Interviewer: The target is the brain-like fatty acid-binding protein from Ciona, possibly one domain of it: MAAALNGVWKIKTSENFDEYMKALGVNFALRKLGNLAKPVLTIKIEGNEVFLKSVSTARNIETKCTIGVEWDEATPDGRKCKSIMTWDGSKLVQVQKWDGKQTTVTRYLKDGNLEMDLEIDDIKAHRVYEKSE

The starting binder is a nanobody: QVQLVESGGGLVQPGGSLRLSCVDSRSSSDYVARNWYRQAPGKERELVAALFTFGTTIYADSVKGRFTISRDNAKNTVYLQMRDLKPEDTAVYYCNLEPRKPGAPNPWGQGTQVTVSS

The two are predicted to dock like this:
């Protein structure tokens, strides 16, 4: 059940995130800020309705979407995407498409942590969030 | 078009101070940060300091503790206060704006020369 991801999650580790952001076209000042940010992510999924909220010194971002339903997403790094969120039985998979490019953000549980895989072309980043009490 | 005008550069002895100014005639929400970059001869342009609209600042490691970025909202001016200047700080200093919109270019000023020599 996708609702297993529900909770408040704080960033613990981040690997290769600068290279991922660079591949997205994020310029240097915003990448430097993004690498320093310590986001807290709130996930609230009820049925097929998904609410994501990310709070950090960089940006506060809210996303609402329906699993399986494409939506127009304006990303914090300034992309305008056609996006879709799907649940594959164990992972919440977000695909963002813009300007002939595509990135995939996959969220799942592992050992009580929220794991996040971020991929564009052959570049991969990995972020881990731990449950906030 | 955005008009950015830098001033305050010049020749200074090592250990000296300068304050750079960048006037931004636009009071627009189109931009999320005001940045200072520098480019020394034969080197790539590098970020020196950034001041984000939400108040966060970033500094290059080479200038931390010596340089301070600030803004006077009433004058639409961003400043770079440089203290304890070193010969390595010799460069053309540029201000630019960090756009909010996807795909929008960073507007740049023409630059102001800072030369640190004995």
């Amino acid at each position: 059940m996708a609702a297993a991801l529900n909770g408040v999650w704080k960033i613990k580790t981040s690997e290769n995130f600068d290279e991922y952001m660079k591949a997205l076209g994020v310029n240097f000042a915003l990448r430097k800020l993004g690498n320093l940010a310590k986001p807290v992510l709130t996930i609230k999924i009820e049925g097929n309705e998904v609410f994501l909220k990310s709070v950090s010194t960089a940006r506060n971002i809210e996303t609402k979407c329906t699993i399986g339903v494409e939506w127009d997403e304006a990303t914090p790094d300034g992309r305008k995407c056609k996006s879709i969120m799907t649940w594959d039985g164990s992972k919440l998979v977000q695909v963002q498409k813009w300007d002939g490019k595509q990135t995939t953000v996959t969220r799942y549980l592992k050992d009580g942590n929220l794991e996040m895989d971020l991929e564009i072309d052959d570049i991969k980043a990995h972020r881990v969030y731990e449950k906030s009490e | 078009q955005v008009q950015l005008v830098e001033s305050g550069g010049g020749l200074v002895q090592p250990g000296g101070s300068l304050r750079l100014s960048c006037v931004d005639s636009r009071s627009s929400s189109d931009y999320v940060a005001r940045n200072w970059y520098r480019q020394a001869p034969g080197k790539e342009r590098e970020l020196v300091a950034a001041l984000f609209t939400f108040g966060t600042t970033i500094y290059a490691d080479s200038v931390k503790g010596r340089f301070t970025i600030s803004r006077d909202n009433a004058k639409n001016t961003v400043y770079l206060q440089m203290r304890d200047l070193k010969p390595e700080d010799t460069a053309v200093y540029y201000c630019n704006l960090e756009p909010r919109k996807p795909g929008a270019p960073n507007p740049w000023g023409q630059g102001t020369q800072v030369t640190v020599s004995s």

Where do they meet?

Designer: At a helical stretch of the target, including F28, A29, L30, K32 and L33, and at nearby loops bearing N27, A58, R59 and D77. The nanobody approaches with CDR2, CDR3 and some framework, numbered sequentially along its chain. All structures and outcomes here are computed, not measured. Each trial changes the template, meaning the best design so far.

Interviewer: Does R to W at position 100 weaken or strengthen the predicted association?

Designer: It strengthens it, and W100 enters the template. In CDR3, R100 only grazes target G78. Tryptophan brushes target R59, P76, D77 and G78, while binder P99 settles against target N27. A broad, uncharged ring may suit a patch that already carries an arginine.

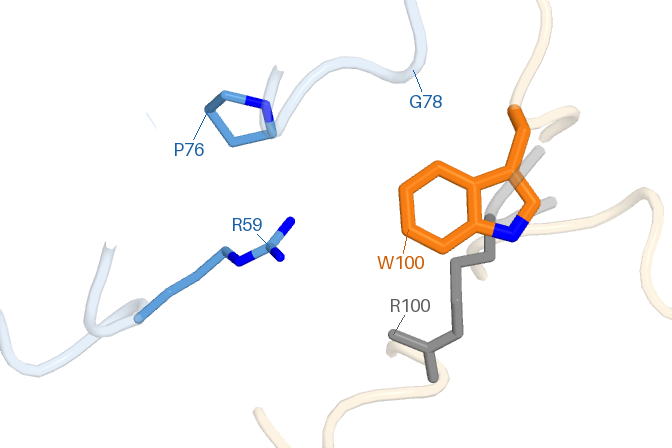
R to W at position 100 near target R59, P76 and G78, with the old side chain gray, the new one orange and target residues blue. Only one of the repeated predictions is pictured each time, with dashes for its possible hydrogen bonds; a bond that most other predictions lack is treated as absent in the text.

Interviewer: How does F to D at position 54 look for binding?

Designer: Very poor: predicted binding deteriorates sharply. F54, in CDR2, lies against target L33 and R59. Aspartate might seem a partner for that arginine, but no reliable pose emerges, perhaps because a small charged group cannot cover the leucine.

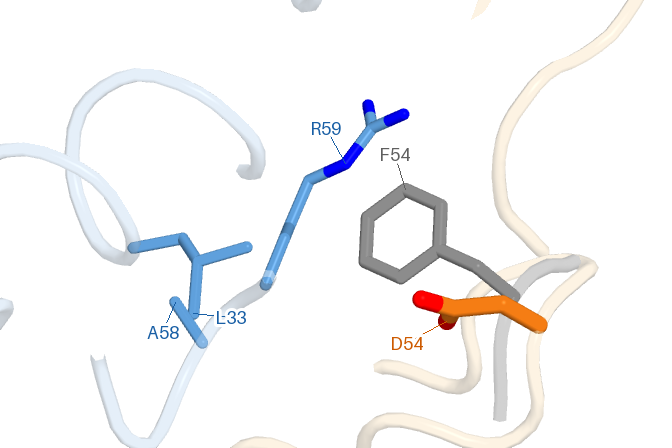
F to D at position 54, overlaid on the earlier pose, with target L33, A58 and R59.

Interviewer: Any binding benefit from F to R at position 52?

Designer: None, it is a major predicted liability. This CDR2 ring rests on target A29, L30 and L33. Arginine would bring charge onto that nonpolar surface, and the complex becomes uncertain.

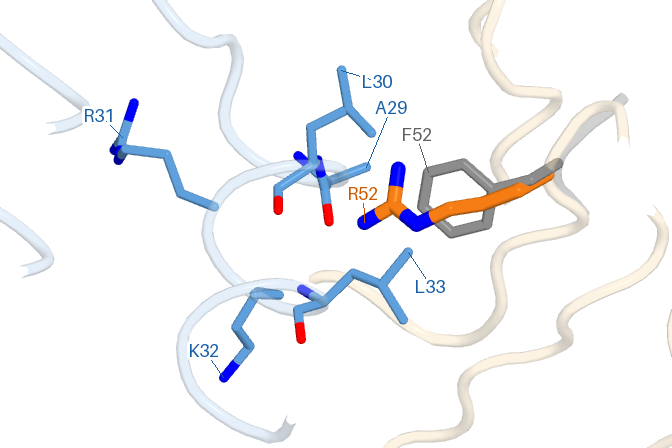
F to R at position 52, overlaid on the earlier pose, with target A29, L30, R31, K32 and L33.

Interviewer: Does V to P at position 32 bring stronger binding than the template's?

Designer: No, predicted binding weakens. Binder V32, in CDR1, touches target L30, and the proline variant has no dependable placement. Proline may bend the loop away from that contact.

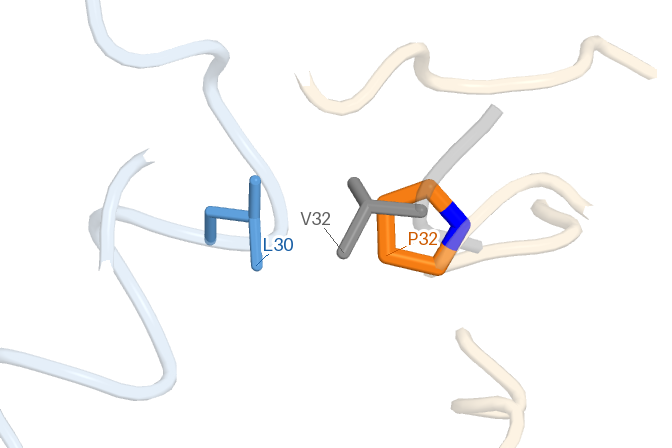
V to P at position 32, beside target L30.

Interviewer: Say whether F to I at position 52 raises binding.

Designer: It doesn't; it lowers predicted binding greatly, leaving the pose in doubt. Isoleucine is hydrophobic too, so spanning target A29, L30 and L33 seems to require the ring's size and flat shape as well.

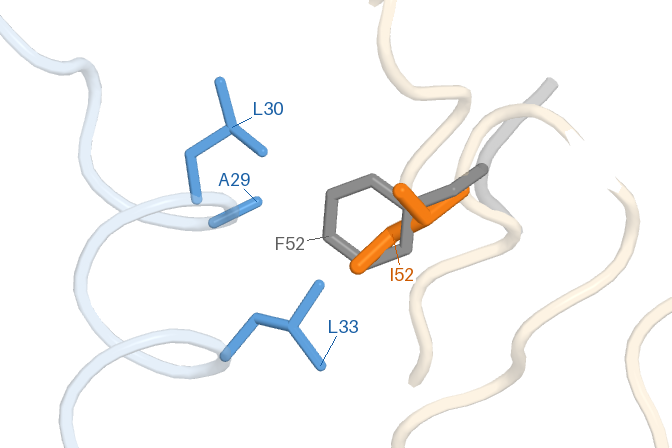
F to I at position 52, overlaid on the earlier pose, with target A29, L30 and L33.

Interviewer: Where does P to I at position 99 land relative to the template?

Designer: Far below it in the predictions. P99 sits against target N27, and isoleucine yields no trustworthy complex. Proline's rigidity may hold CDR3 in shape here.

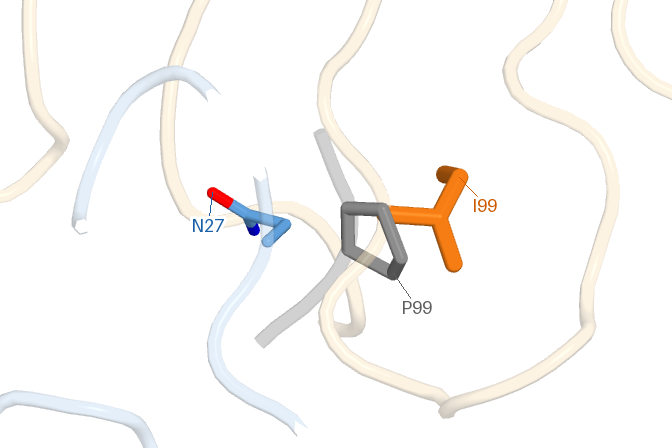
P to I at position 99, beside target N27.

Interviewer: Does T to L at position 56 weaken or strengthen the association?

Designer: It is predicted to weaken it severely. T56, in CDR2, hydrogen bonds to the backbone of target A58. Leucine has no hydroxyl to offer, which may explain why the binder finds no settled position.

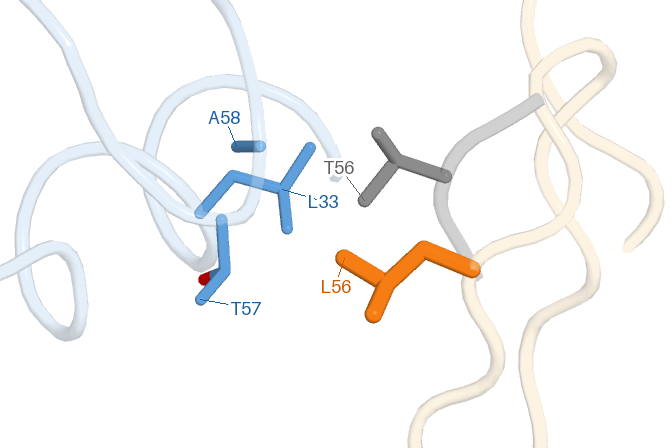
T to L at position 56, with target L33, T57 and A58.

Interviewer: How does N to S at position 106 look?

Designer: Promising: predicted binding improves, and S106 joins the template. N106, in CDR3, skims target N27, whereas serine makes no steady contact, so the effect is probably indirect. Binder T56 gains contact with target L33, and W100 with target D77. Binder P99 trades its packing against target N27 for a backbone hydrogen bond. Meanwhile binder E98 loses a hydrogen bond to target F28's backbone, and P102 leaves target G78.

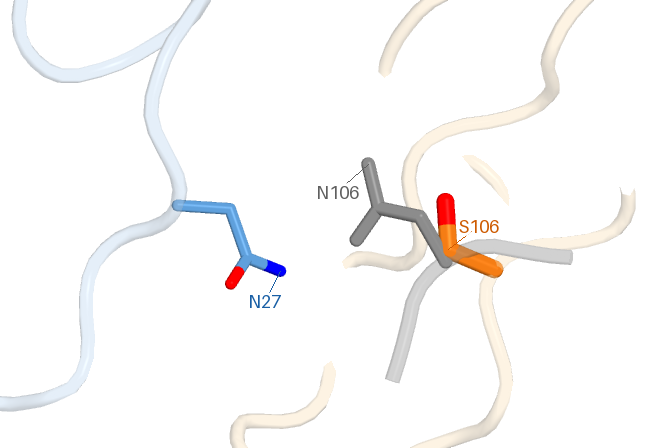
N to S at position 106, near target N27.

Interviewer: Any benefit from E to Y at position 98?

Designer: None, the predicted loss is large. E98, in CDR3, touches target N27 and A29 and hydrogen bonds to the backbone of A29 and L30. Exposed amides at the start of a helix suit a carboxylate. Tyrosine probably cannot substitute, and its pose is unresolved.

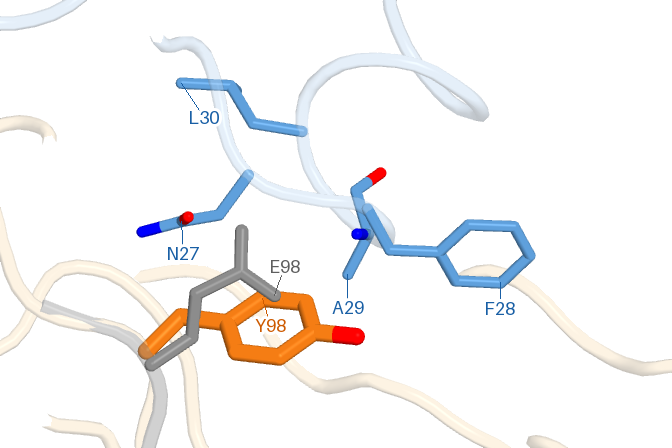
E to Y at position 98, overlaid on the earlier pose, with target N27, F28, A29 and L30.

Interviewer: Does W to H at position 100 bring stronger binding?

Designer: No, predicted binding roughly matches the template, which keeps W100. Histidine meets target D77 and G78 more lightly, and binder P99 loses its hydrogen bond to target N27. Binder P102 may compensate through new contacts with target D77, G78 and R79.

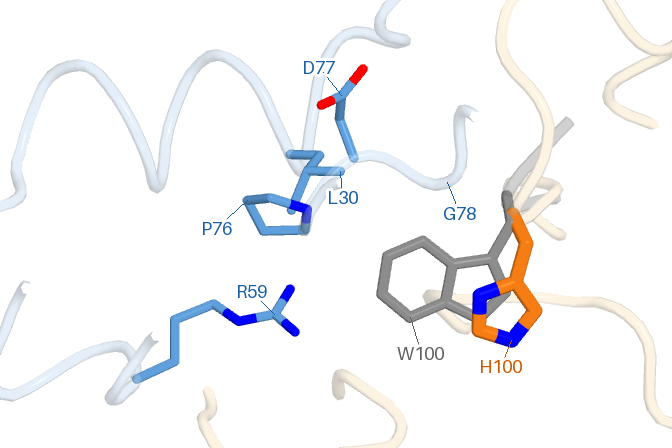
W to H at position 100, with target L30, R59, P76, D77 and G78.

Interviewer: Say whether F to Y at position 54 raises binding.

Designer: It doesn't; predicted binding falls steeply, with no reliable pose. F54's contacts with target L33 and R59 don't explain why one added hydroxyl costs so much. Like aspartate, it may put a polar group where none fits.

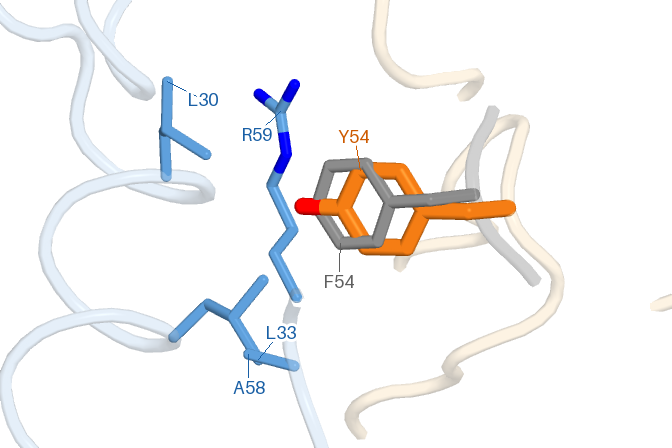
F to Y at position 54, with target L30, L33, A58 and R59.

Interviewer: Where does T to E at position 56 land?

Designer: Far below the template, as modelled, and its placement is uncertain. T56 now nestles against target L33 and A58 while bonding to A58's backbone. Glutamate, like leucine, is larger and lacks the hydroxyl, suggesting a snug spot for a small hydrogen-bonding residue.

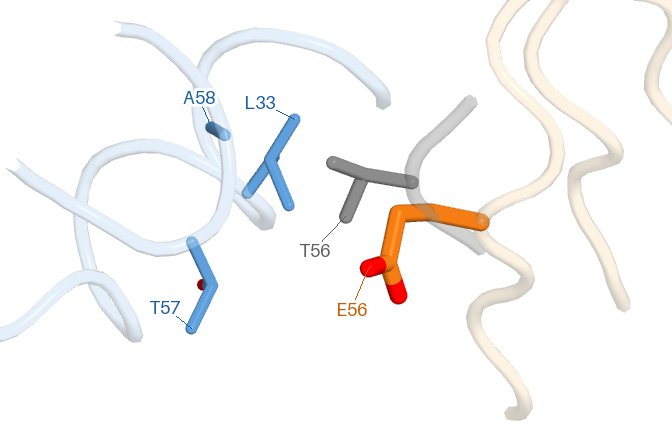
T to E at position 56, with target L33, T57 and A58.

Interviewer: Does N to T at position 35 weaken or strengthen the association?

Designer: It weakens it in the predictions. Either residue at this CDR1 position only grazes target A29. However, binder E98 loses its hydrogen bonds to target A29 and L30, and T56 loses contact with target L33. N35 may help position those residues.

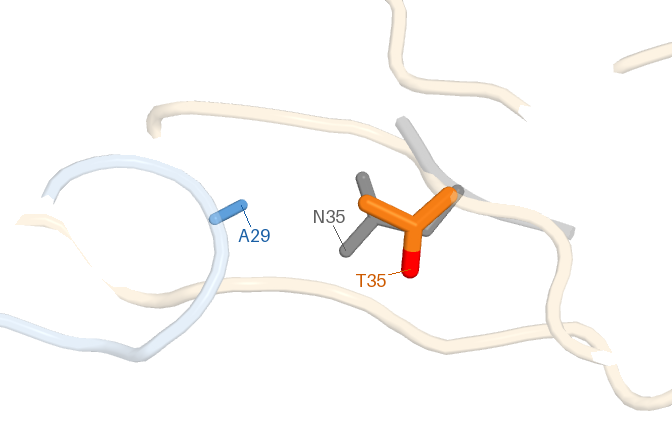
N to T at position 35, near target A29.

Interviewer: How does E to M at position 98 look?

Designer: Very poor, with much weaker predicted binding and no credible pose. Methionine has similar reach, but presumably cannot replace the carboxylate's bonds to the backbone of target A29 and L30.

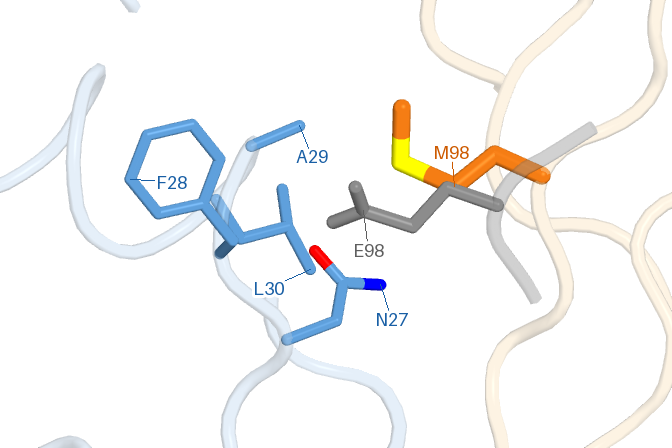
E to M at position 98, with target N27, F28, A29 and L30.

Interviewer: Any benefit from F to Y at position 52?

Designer: None, it is a serious predicted liability, and the complex is doubtful. The ring survives, but its hydroxyl may crowd the fit against target A29, L30 and L33 or be buried without a partner.

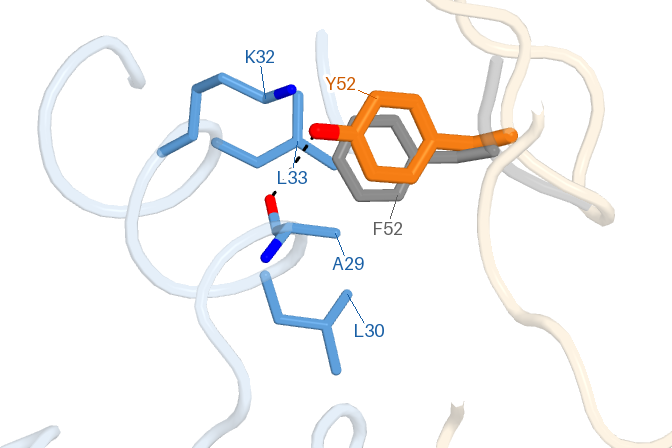
F to Y at position 52, with target A29, L30, K32 and L33.

Interviewer: Does P to H at position 102 bring stronger binding?

Designer: Yes, stronger binding is predicted, and H102 is carried forward. Both residues lie against target G25, so the contacts don't explain the gain. Histidine does give CDR3 a backbone NH and a polar ring, both able to hydrogen bond.

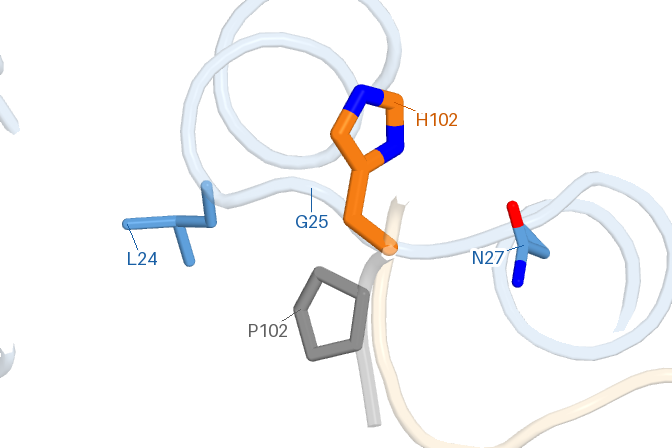
P to H at position 102, with target L24, G25 and N27.

Interviewer: Say whether I to L at position 58 raises binding.

Designer: It does in the predictions, so the template takes L58. This CDR2 position touches target K32 either way. Leucine's different branching may fit the lysine's hydrocarbon stem better, though no new contact shows it.

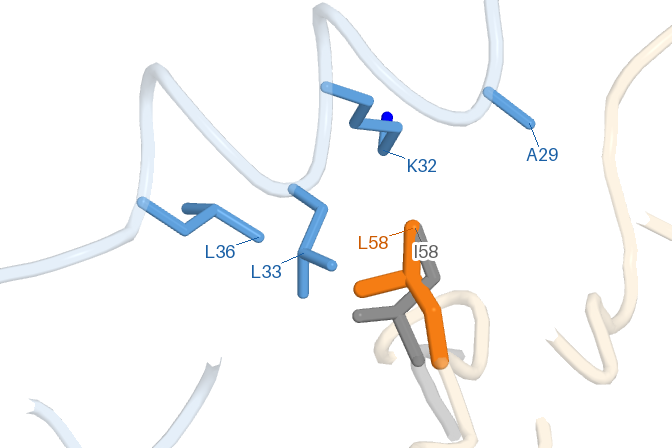
I to L at position 58, with target A29, K32, L33 and L36.

Interviewer: Where does E to L at position 98 land?

Designer: Far below the template in predicted binding, without a dependable pose. Like tyrosine and methionine, leucine removes the carboxylate facing the backbone of target A29 and L30, the likely common cause.

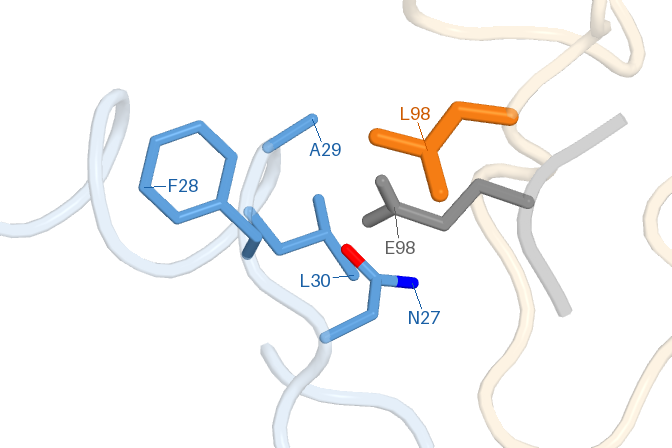
E to L at position 98, with target N27, F28, A29 and L30.

Interviewer: Which design comes out best?

Designer: The one carrying L58, W100, H102 and S106: QVQLVESGGGLVQPGGSLRLSCVDSRSSSDYVARNWYRQAPGKERELVAALFTFGTTLYADSVKGRFTISRDNAKNTVYLQMRDLKPEDTAVYYCNLEPWKHGAPSPWGQGTQVTVSS

Its predicted binding is far better than the starting design's, with a confidently modelled interface. Here H102 hydrogen bonds to target G25, backbone to backbone, and to target N27. Binder K101 forms a salt bridge with target D99, and framework Y37 and L47 touch target F28, though no trial changes those binder positions.

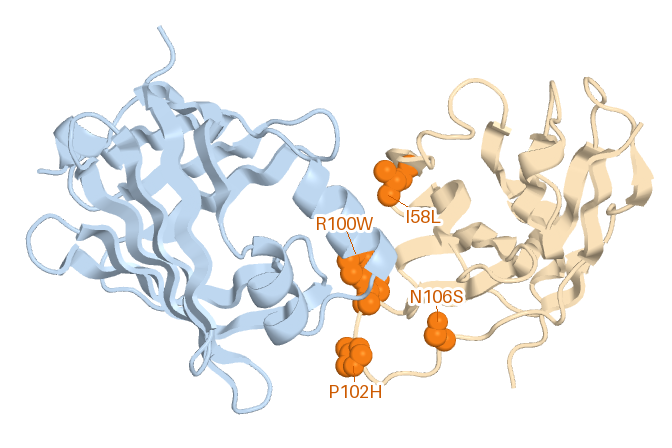
The final complex, target pale blue and binder pale orange, with side chains that differ from the start as orange spheres.

Interviewer: What does this target want from a binder?

Designer: The predictions favor nonpolar cover for its helix: binder F52 and F54 over target L30 and L33, V32 beside L30, and L58 against K32. They also favor precise bonds to the target's backbone, from binder E98 to A29 and L30 and from T56 to A58, with N35 apparently in support. In CDR3 they prefer proline at 99, tryptophan or histidine at 100, histidine at 102 and serine at 106. They argue against charge or an added hydroxyl at 52 and 54, isoleucine at 52, proline at 32, larger residues at 56, and giving up the carboxylate at 98.